An arginine sits on a helix of the target, a CBS domain-containing protein, with an aspartate on one side and a largely nonpolar stretch on the other. This was the site addressed by a 67-residue minibinder. Every structure and binding effect described here was predicted by computation, and none was measured.

Target sequence: MKISDIMTRNVQVADPQQSIREAAATMARIDSGALLVGEGDRLVGMITDRDIAIRAVAGGLSGDTPLGRIMSGDIHYCFEDEDVQHVARNMADIQMRRLPVLNREKRLVGVVSLGNIASCRDQASSATVLQGVAQAHY

Starting binder: DPPDESEEGREYRKRFAAAVRRVERAEDSEERREAYEEALSLLEAPKGYFDPALFKVARRLIDRLGQ

A model of the two together, with the target as the first chain:
């Protein structure tokens, strides 16, 4: 079973040229503490509510500041053709509840989550994620 | 409308970052409540030390970290 068989394809992505005001508004609207940042379908970063609080609010930056200035480039991802059980193990190891999914050309094609893995019939993969992700942050 | 560059403004922002980190690290409810109240007080200060466009996200972070 491959990640492409279970992943969510509806991915909302911010642009690094967008303002942190726009990113903050998006986070509030969708009730999410994190956004993926991309240039088109190429994933280039991630920004969190903590990044905005610490790097922008505490750093004295205006809401007009481009996202690219404060986003994190430390991006964990998987490929759509990877095995579900392998990815579930990796998610547990890095304590991630969601991973961006790329194709072989490194274009963003989806997101895989604990929910996607739990819904698949691979009980070994589900058990692995539950053991490792109890302390996950994303 | 740039944030305040005064020494007072910089000190408020340093205290805000420290208070947020205290909420994150708090091991008991009294410490967390004290840190939460300080972070919130600094964020809502009437002076323009922070860009108000970012209040909602910063407030939601603090509330999430506090409980």
């Amino acid at each position: 079973m491959k990640i492409s068989d279970i992943m969510t394809r509806n991915v909302q992505v911010a642009d690094p040229q967008q303002s942190i005001r726009e990113a903050a508004a998006t986070m509030a609207r969708i009730d999410s503490g994190a956004l993926l940042v991309g240039e088109g379908d190429r994933l280039v970063g991630m920004i969190t509510d903590r990044d905005i609080a610490i790097r922008a609010v505490a750093g004295g930056l205006s809401g007009d500041t481009p996202l690219g200035r404060i986003m994190s480039g430390d991006i964990h991802y998987c490929f759509e053709d990877e095995d579900v059980q392998h990815v579930a193990r990796n998610m547990a190891d890095i304590q991630m509840r969601r991973l961006p999914v790329l194709n072989r050309e490194k274009r963003l094609v989806g997101v895989v989550s604990l929910g996607n893995i739990a819904s698949c019939r691979d009980q070994a993969s589900s058990a692995t994620v539950l053991q490792g992700v109890a302390q996950a942050h994303y | 409308d740039p944030p305040d560059e005064s020494e007072e403004g910089r000190e408020y922002r340093k205290r805000f970052a420290a208070a947020v980190r205290r909420v994150e690290r708090a091991e008991d409810s009294e410490e967390r409540r004290e840190a939460y109240e300080e972070a919130l007080s600094l964020l809502e200060a009437p002076k323009g030390y922070f860009d108000p466009a970012l209040f909602k996200v910063a407030r939601r972070l603090i509330d999430r970290l506090g409980q």

That arginine, target Arg50, formed a salt bridge with Glu24 on the binder's first helix, while binder Phe16 and Val20 covered the nonpolar stretch. From the binder's third helix, Leu54 and Val57 reached toward target Ile52, and Arg60 and Arg64 paired with target Asp31 and Asp49, respectively. Each design was made from and compared with the reference, meaning the best design so far, initially the starting binder. All mutations were in the binder.

## Design 1: Ala53Glu and Leu61Tyr

With Ala53Glu and Leu61Tyr in the third helix, the design ranked better and became the reference. The tyrosine kept leucine's contacts with target Asp49 and Arg50 and added a hydrogen bond to the latter. The glutamate, like the alanine, lay against target Arg21, where its negative charge may have been welcome. Either mutation could have supplied the gain.

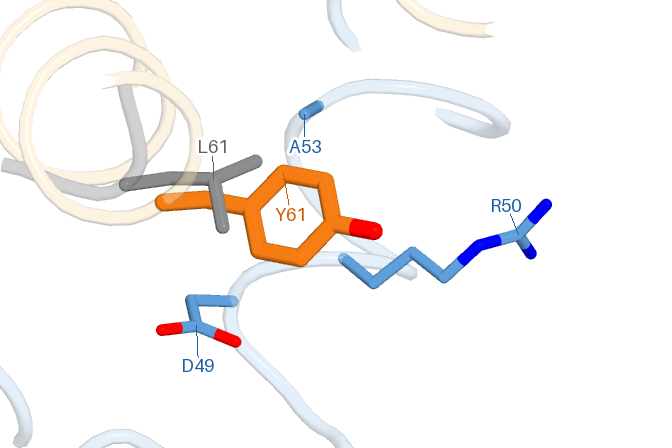
Leu61Tyr beside target Asp49, Arg50 and Ala53, with the old side chain gray, the new one orange and target residues blue. These views use one predicted model apiece and draw its polar contacts as dashes; the description keeps to bonds found in a majority of the models.

## Design 2: Tyr61Lys

Predicted affinity decreased sharply with Tyr61Lys. Lysine still touched target Asp49 and Arg50, exchanging the hydrogen bond to Arg50 for a salt bridge with Asp49. That bridge probably could not repay the cost of partly burying a positive charge beside an arginine.

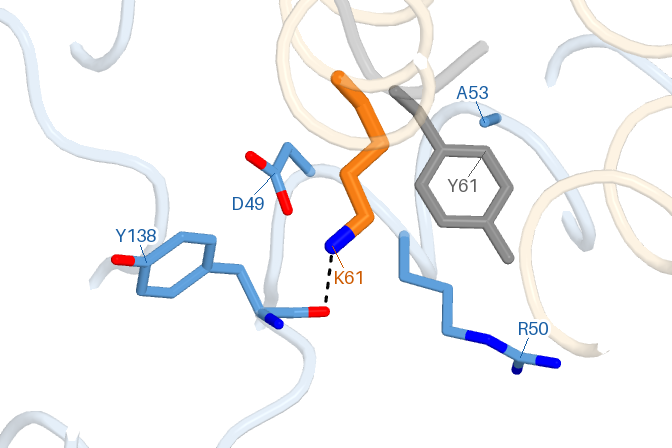
Tyr61Lys with target Asp49, Arg50, Ala53 and Tyr138.

## Design 3: Glu24Phe

Glu24Phe, in the first helix, was far inferior by the score. The ring rested against target Arg50, but the salt bridge was gone, suggesting that mere contact with this arginine could not replace charge pairing.

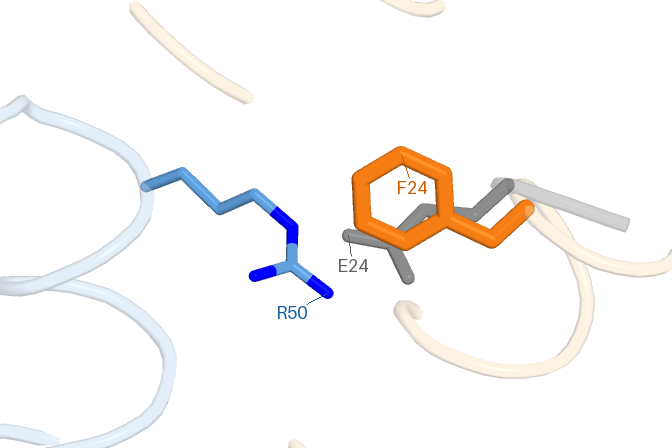
Glu24Phe next to target Arg50.

## Design 4: Leu54Tyr

The Leu54Tyr design ranked worse. Tyrosine retained leucine's contacts with target Ile20 and Ile52, extended to target Ala56 and Val57, and hydrogen-bonded to the backbone of the target loop from Leu61 to Gly63. These richer contacts did not explain the decline, though the site may suit a smaller, wholly nonpolar side chain.

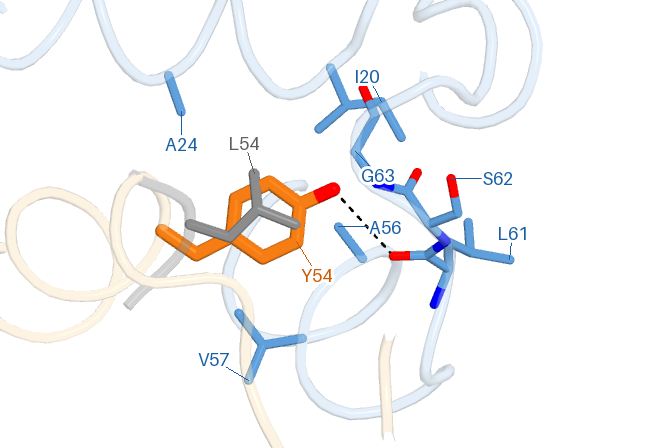
Leu54Tyr among target Ile20, Ala56, Val57 and the loop from Leu61 to Gly63.

## Design 5: Arg13Ile and Leu54Glu

Combining Arg13Ile with Leu54Glu greatly decreased predicted affinity. In the first helix, isoleucine kept arginine's contact with target Gly60 but lost target Ala58. In the third, glutamate kept target Ile20 but lost Ile52. A carboxylate is costly to strip of water among nonpolar residues, making Leu54Glu a likely cause, although it was not tested alone.

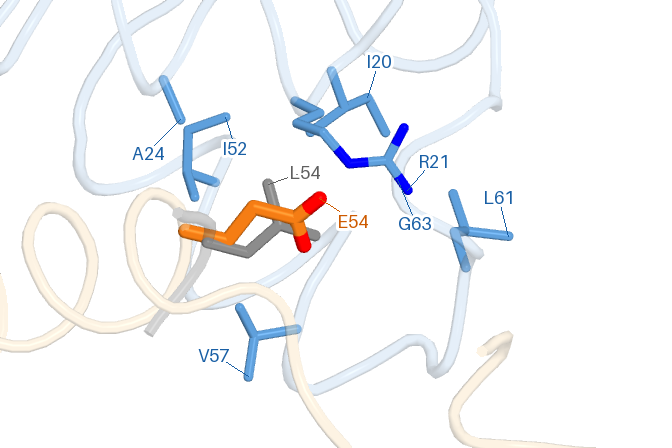
Leu54Glu with target Ile20, Arg21, Ile52 and Val57.

## Design 6: Glu24Asp

Glu24Asp ranked far worse than the reference. Aspartate still formed the salt bridge with target Arg50, but binder Phe16 lost contact with target Ala58, and binder Val57 with target Met27. Reaching the arginine with a shorter side chain may have pulled the binder out of register, so length appeared to matter as well as charge.

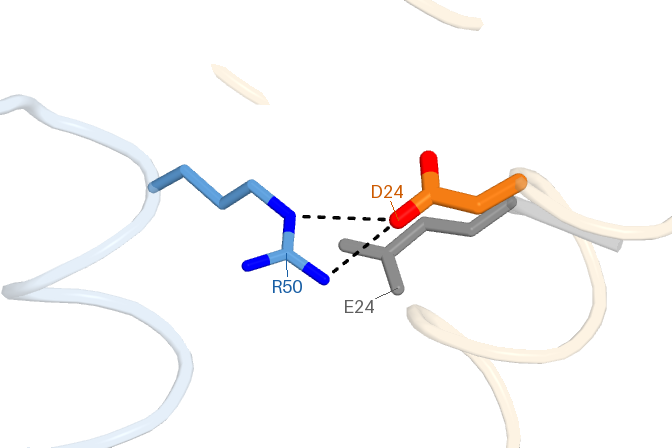
Glu24Asp beside target Arg50.

## Design 7: Glu53Asp and Val57Ser

Together, Glu53Asp and Val57Ser left predicted affinity about the same, and neither was kept. Aspartate added a salt bridge to the existing contact with target Arg21. Serine touched only target Ile52, whereas valine had also reached target Ala24, Met27 and Asp49. A gain may have offset a loss, or both effects may have been small.

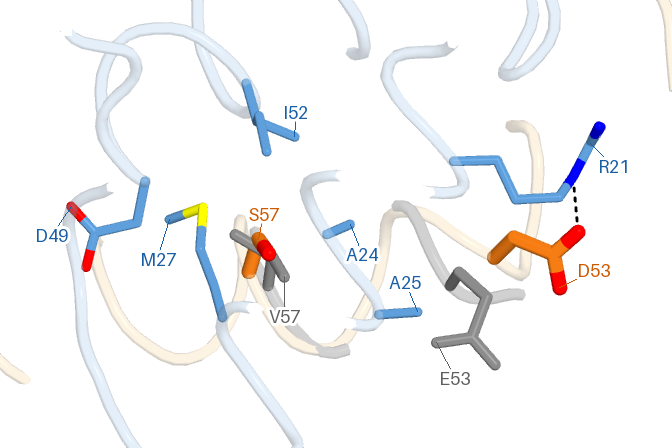
Val57Ser and Glu53Asp with target Arg21, Ala24, Met27, Asp49 and Ile52.

## Design 8: Asp51Ile, Leu54Asp and Ala58Leu

The design carrying Asp51Ile, Leu54Asp and Ala58Leu was far inferior by the score. In the reference, binder Asp51 had paired with target Arg21, Leu54 had met target Ile20 and Ile52, and binder Ala58 had touched target Ala53. The variant could not be placed reliably, so a lost salt bridge, buried charge and crowding were only possible explanations.

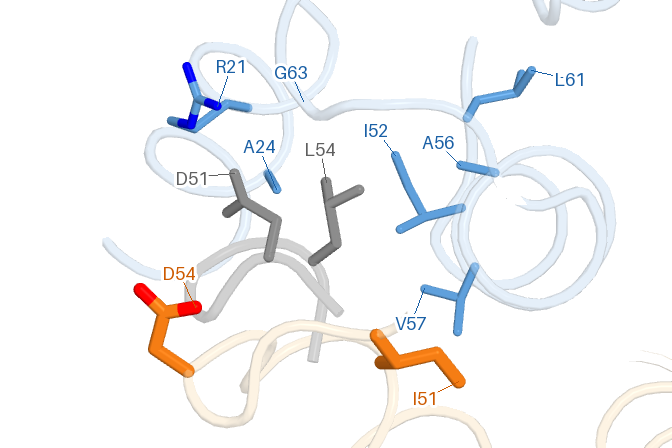
Leu54Asp and Asp51Ile, laid onto the reference's pose, near target Arg21, Ile52, Val57 and Gly63.

## Design 9: Phe16Leu

Predicted affinity increased with Phe16Leu, and this design replaced Design 1 as the reference. Phenylalanine had reached from the first helix to target Val57 and Ala58, while leucine touched only the latter. Elsewhere, binder Tyr49 and Leu54 gained contact with target Gly63. The smaller side chain may have let neighbouring parts of the interface settle more comfortably.

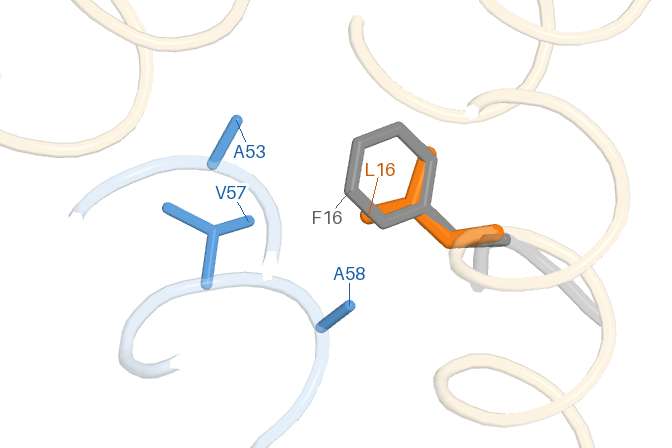
Phe16Leu with target Ala53, Val57 and Ala58.

## Design 10: Asp1Gly, Pro46Ile and Phe50Val

The combination of Asp1Gly, Pro46Ile and Phe50Val was superior by the score and became the reference. Glycine gave up the terminal aspartate's hydrogen bond to target Thr65 and salt bridge with target Arg69. Binder Val50, in a loop, now sat against target Val57, which Ile46 grazed from the second helix; neither predecessor had made steady contact. Better nonpolar coverage may have helped, but no mutation was isolated.

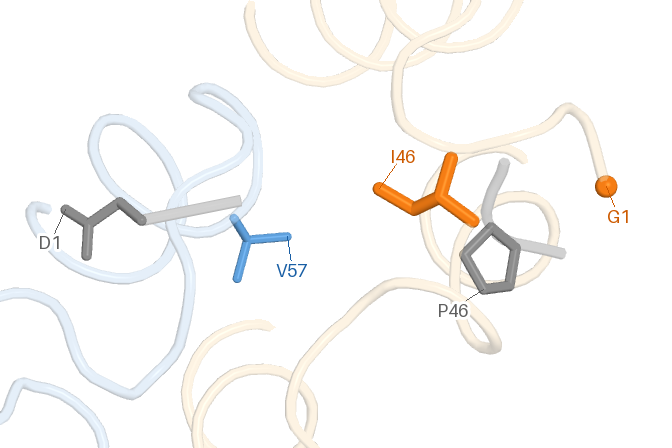
Asp1Gly and Pro46Ile with target Val57, the old binder laid onto the new pose.

## Design 11: Glu53Asp

On its own, Glu53Asp ranked level with the new reference and was not retained. Aspartate stayed against target Arg21 but no longer reached target Ala25. Unlike binder position 24, this position tolerated the shorter acid.

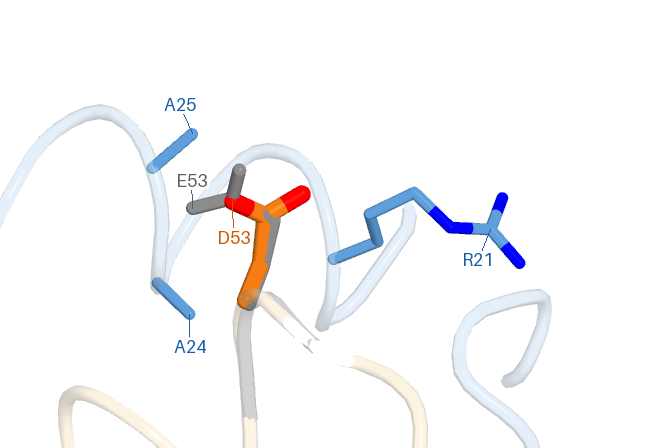
Glu53Asp near target Arg21, Ala24 and Ala25.

## Design 12: Asp51Thr

The loop mutation Asp51Thr made little difference to predicted affinity, so the reference stood. Threonine kept the contacts with target Arg21 and Gly63, trading the salt bridge to the former for a hydrogen bond to the latter's backbone. These polar interactions may have been of similar worth.

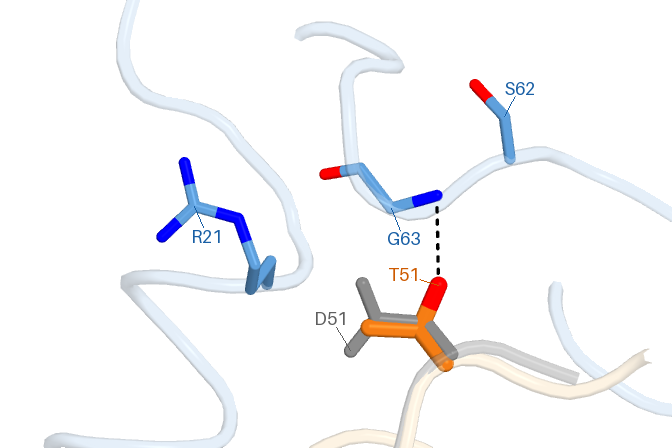
Asp51Thr with target Arg21, Ser62 and Gly63.

## Design 13: Ala17Met

Ala17Met was about equal by the score and was left behind. Alanine, on the first helix, had only brushed target Ala58, whereas methionine lay against both that residue and target Ile54. The cost of immobilizing a flexible side chain may have cancelled the added contact.

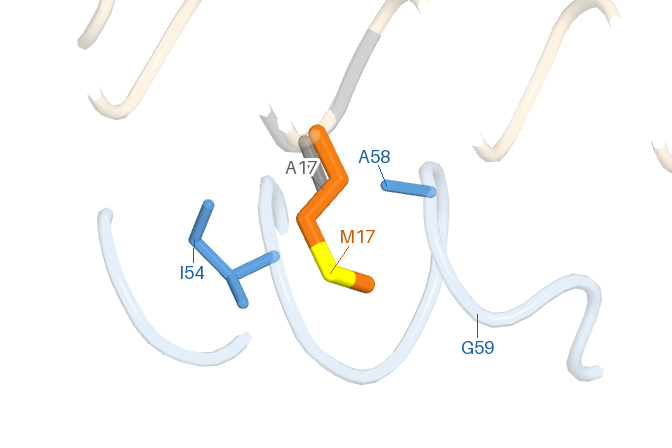
Ala17Met beside target Ile54, Ala58 and Gly59.

## Design 14: Tyr61Leu

Restoring the starting residue with Tyr61Leu left the ranking essentially unchanged, and tyrosine stayed. Both side chains contacted target Asp49 and Arg50, and tyrosine's earlier hydrogen bond was already absent from this reference. Set beside the lysine result, this suggested that the position needed uncharged bulk more than a hydroxyl group.

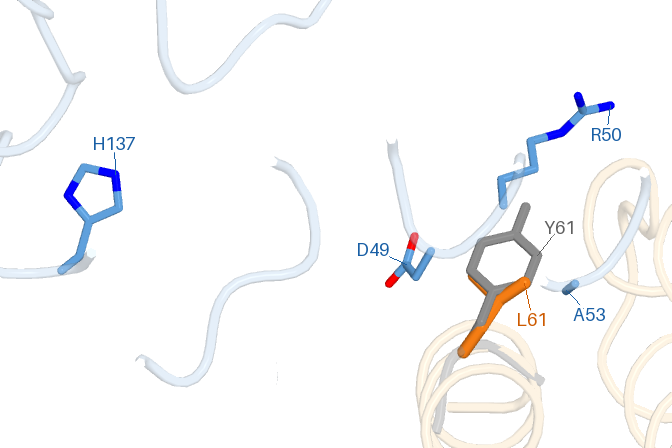
Tyr61Leu with target Asp49, Arg50, Ala53 and His137.

## Design 15: Arg13Ile and Tyr61Leu

When Arg13Ile accompanied Tyr61Leu, predicted affinity decreased. Leucine again preserved the contacts with target Asp49 and Arg50, while isoleucine kept target Ala58 but shifted from target Gly60 to Gly59. Since Tyr61Leu alone had been neutral, the loss pointed to Arg13Ile, by itself or in combination.

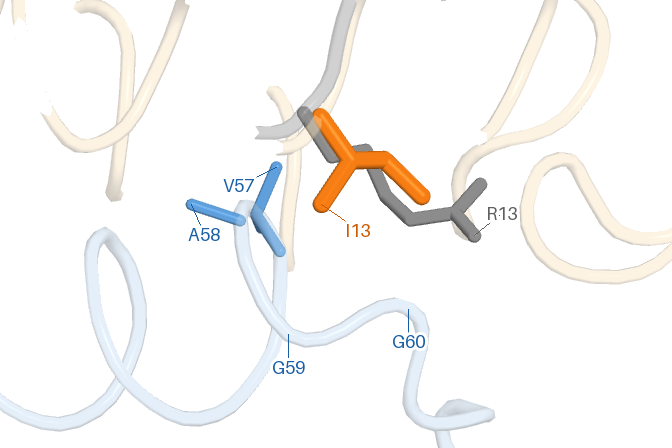
Arg13Ile near target Val57, Ala58, Gly59 and Gly60.

## Design 16: Ile46Arg and Asp51Thr

Ile46Arg with Asp51Thr ranked about the same, and the pair was not adopted. Threonine again swapped the salt bridge with target Arg21 for a backbone hydrogen bond to target Gly63. Arginine made no lasting contact, so isoleucine's light touch on target Val57 seemed dispensable.

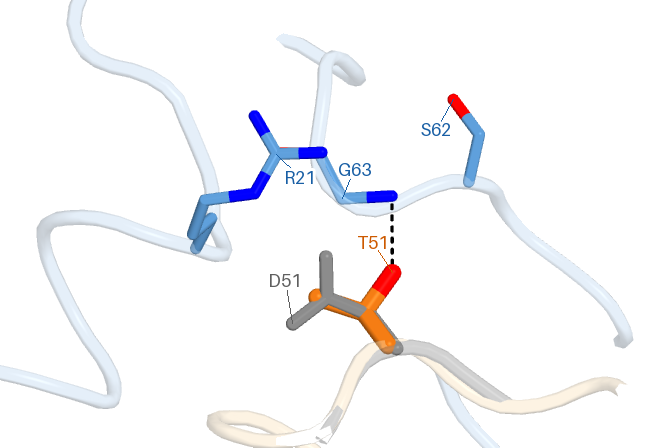
Asp51Thr beside target Arg21, Ser62 and Gly63.

## Design 17: Arg21Phe

Predicted affinity held steady with Arg21Phe in the binder's first helix, leaving the reference in place. The ring made fuller contact with target Ile54 than the arginine had. As with Ala17Met, covering more of that isoleucine brought no evident benefit.

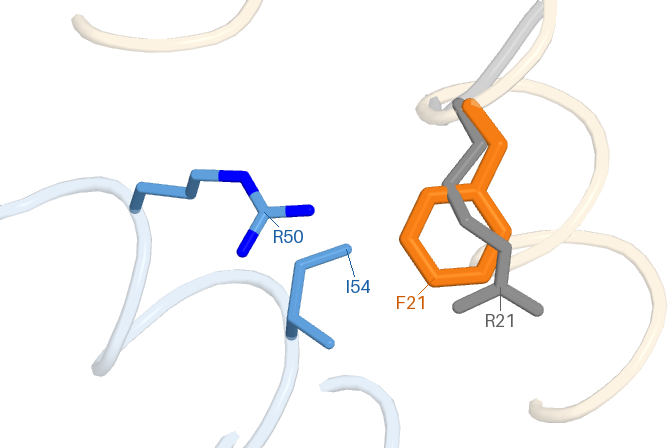
Arg21Phe with target Arg50 and Ile54.

## Design 18: Arg21Lys, Glu24Gly and Leu54Arg

With Arg21Lys, Glu24Gly and Leu54Arg, the design ranked far worse. The old residues had, respectively, skimmed target Ile54, paired with target Arg50, and met target Ile20 and Ile52. No dependable arrangement emerged for the variant. Removing the acid and charging a nonpolar position were plausible causes, but their effects could not be separated.

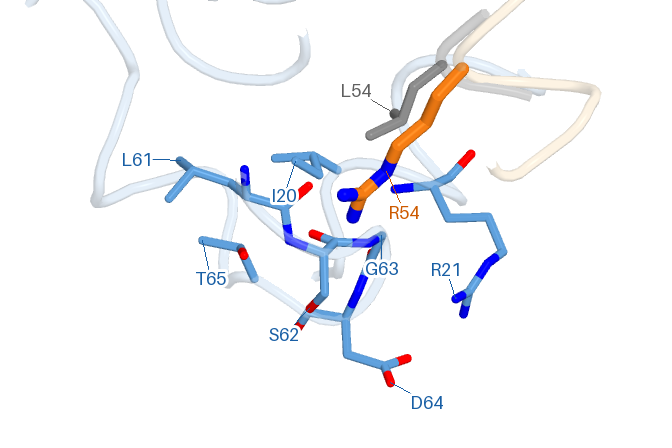
Leu54Arg, laid onto the reference's pose, near target Ile20, Arg21 and Leu61 through Thr65.

## Design 19: Arg13Leu

Arg13Leu was comparable by the score and was not carried forward. Leucine held the contact with target Ala58 and lost that with target Gly60. The positive charge thus appeared unnecessary, and isoleucine's poorer showing may have reflected its branching close to the backbone, which suits a helix less well.

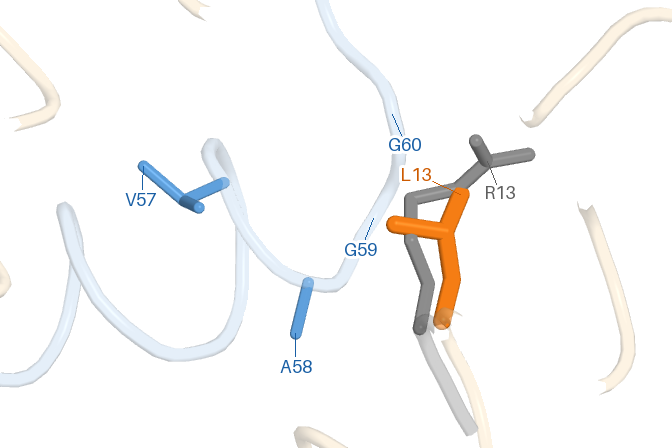
Arg13Leu with target Val57, Ala58, Gly59 and Gly60.

## What the predictions favored

Design 10 was the best overall and ranked far better than the start. It carried Asp1Gly, Phe16Leu, Pro46Ile, Phe50Val, Ala53Glu and Leu61Tyr, and its interface was predicted with confidence.

Final binder: GPPDESEEGREYRKRLAAAVRRVERAEDSEERREAYEEALSLLEAIKGYVDPELFKVARRYIDRLGQ

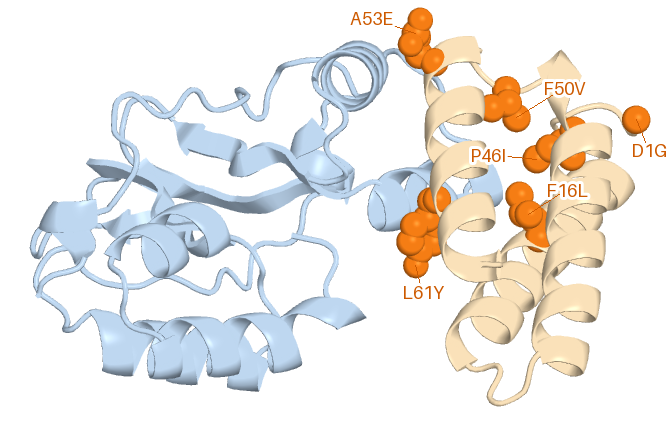
The final complex, with the target pale blue, the binder pale orange and side chains that differ from the start as orange spheres.

The predictions favored a closely fitted nonpolar centre bordered by charge pairs. The clearest preferences were for glutamate at binder position 24, paired with target Arg50; leucine at 54, against target Ile20 and Ile52; and an uncharged tyrosine or leucine at 61, against target Asp49 and Arg50. Leucine was preferred to phenylalanine at binder position 16, and valine at 50 belonged to a favorable combination.

Binder Val20, Val57 and Ala58 filled out the nonpolar surface, and Arg60 and Arg64 bridged to target Asp31 and Asp49, though none was varied alone. Binder positions 17, 21, 46, 51 and 53 allowed some latitude, and 13 accepted arginine or leucine.

The predictions argued against shortening or removing the binder's acid at 24, against tyrosine at 54 and lysine at 61, and, from combined mutations only, against charge at 54 and isoleucine at 13. On this target, a side chain's fit and surroundings were a better guide to predicted affinity than added contacts alone.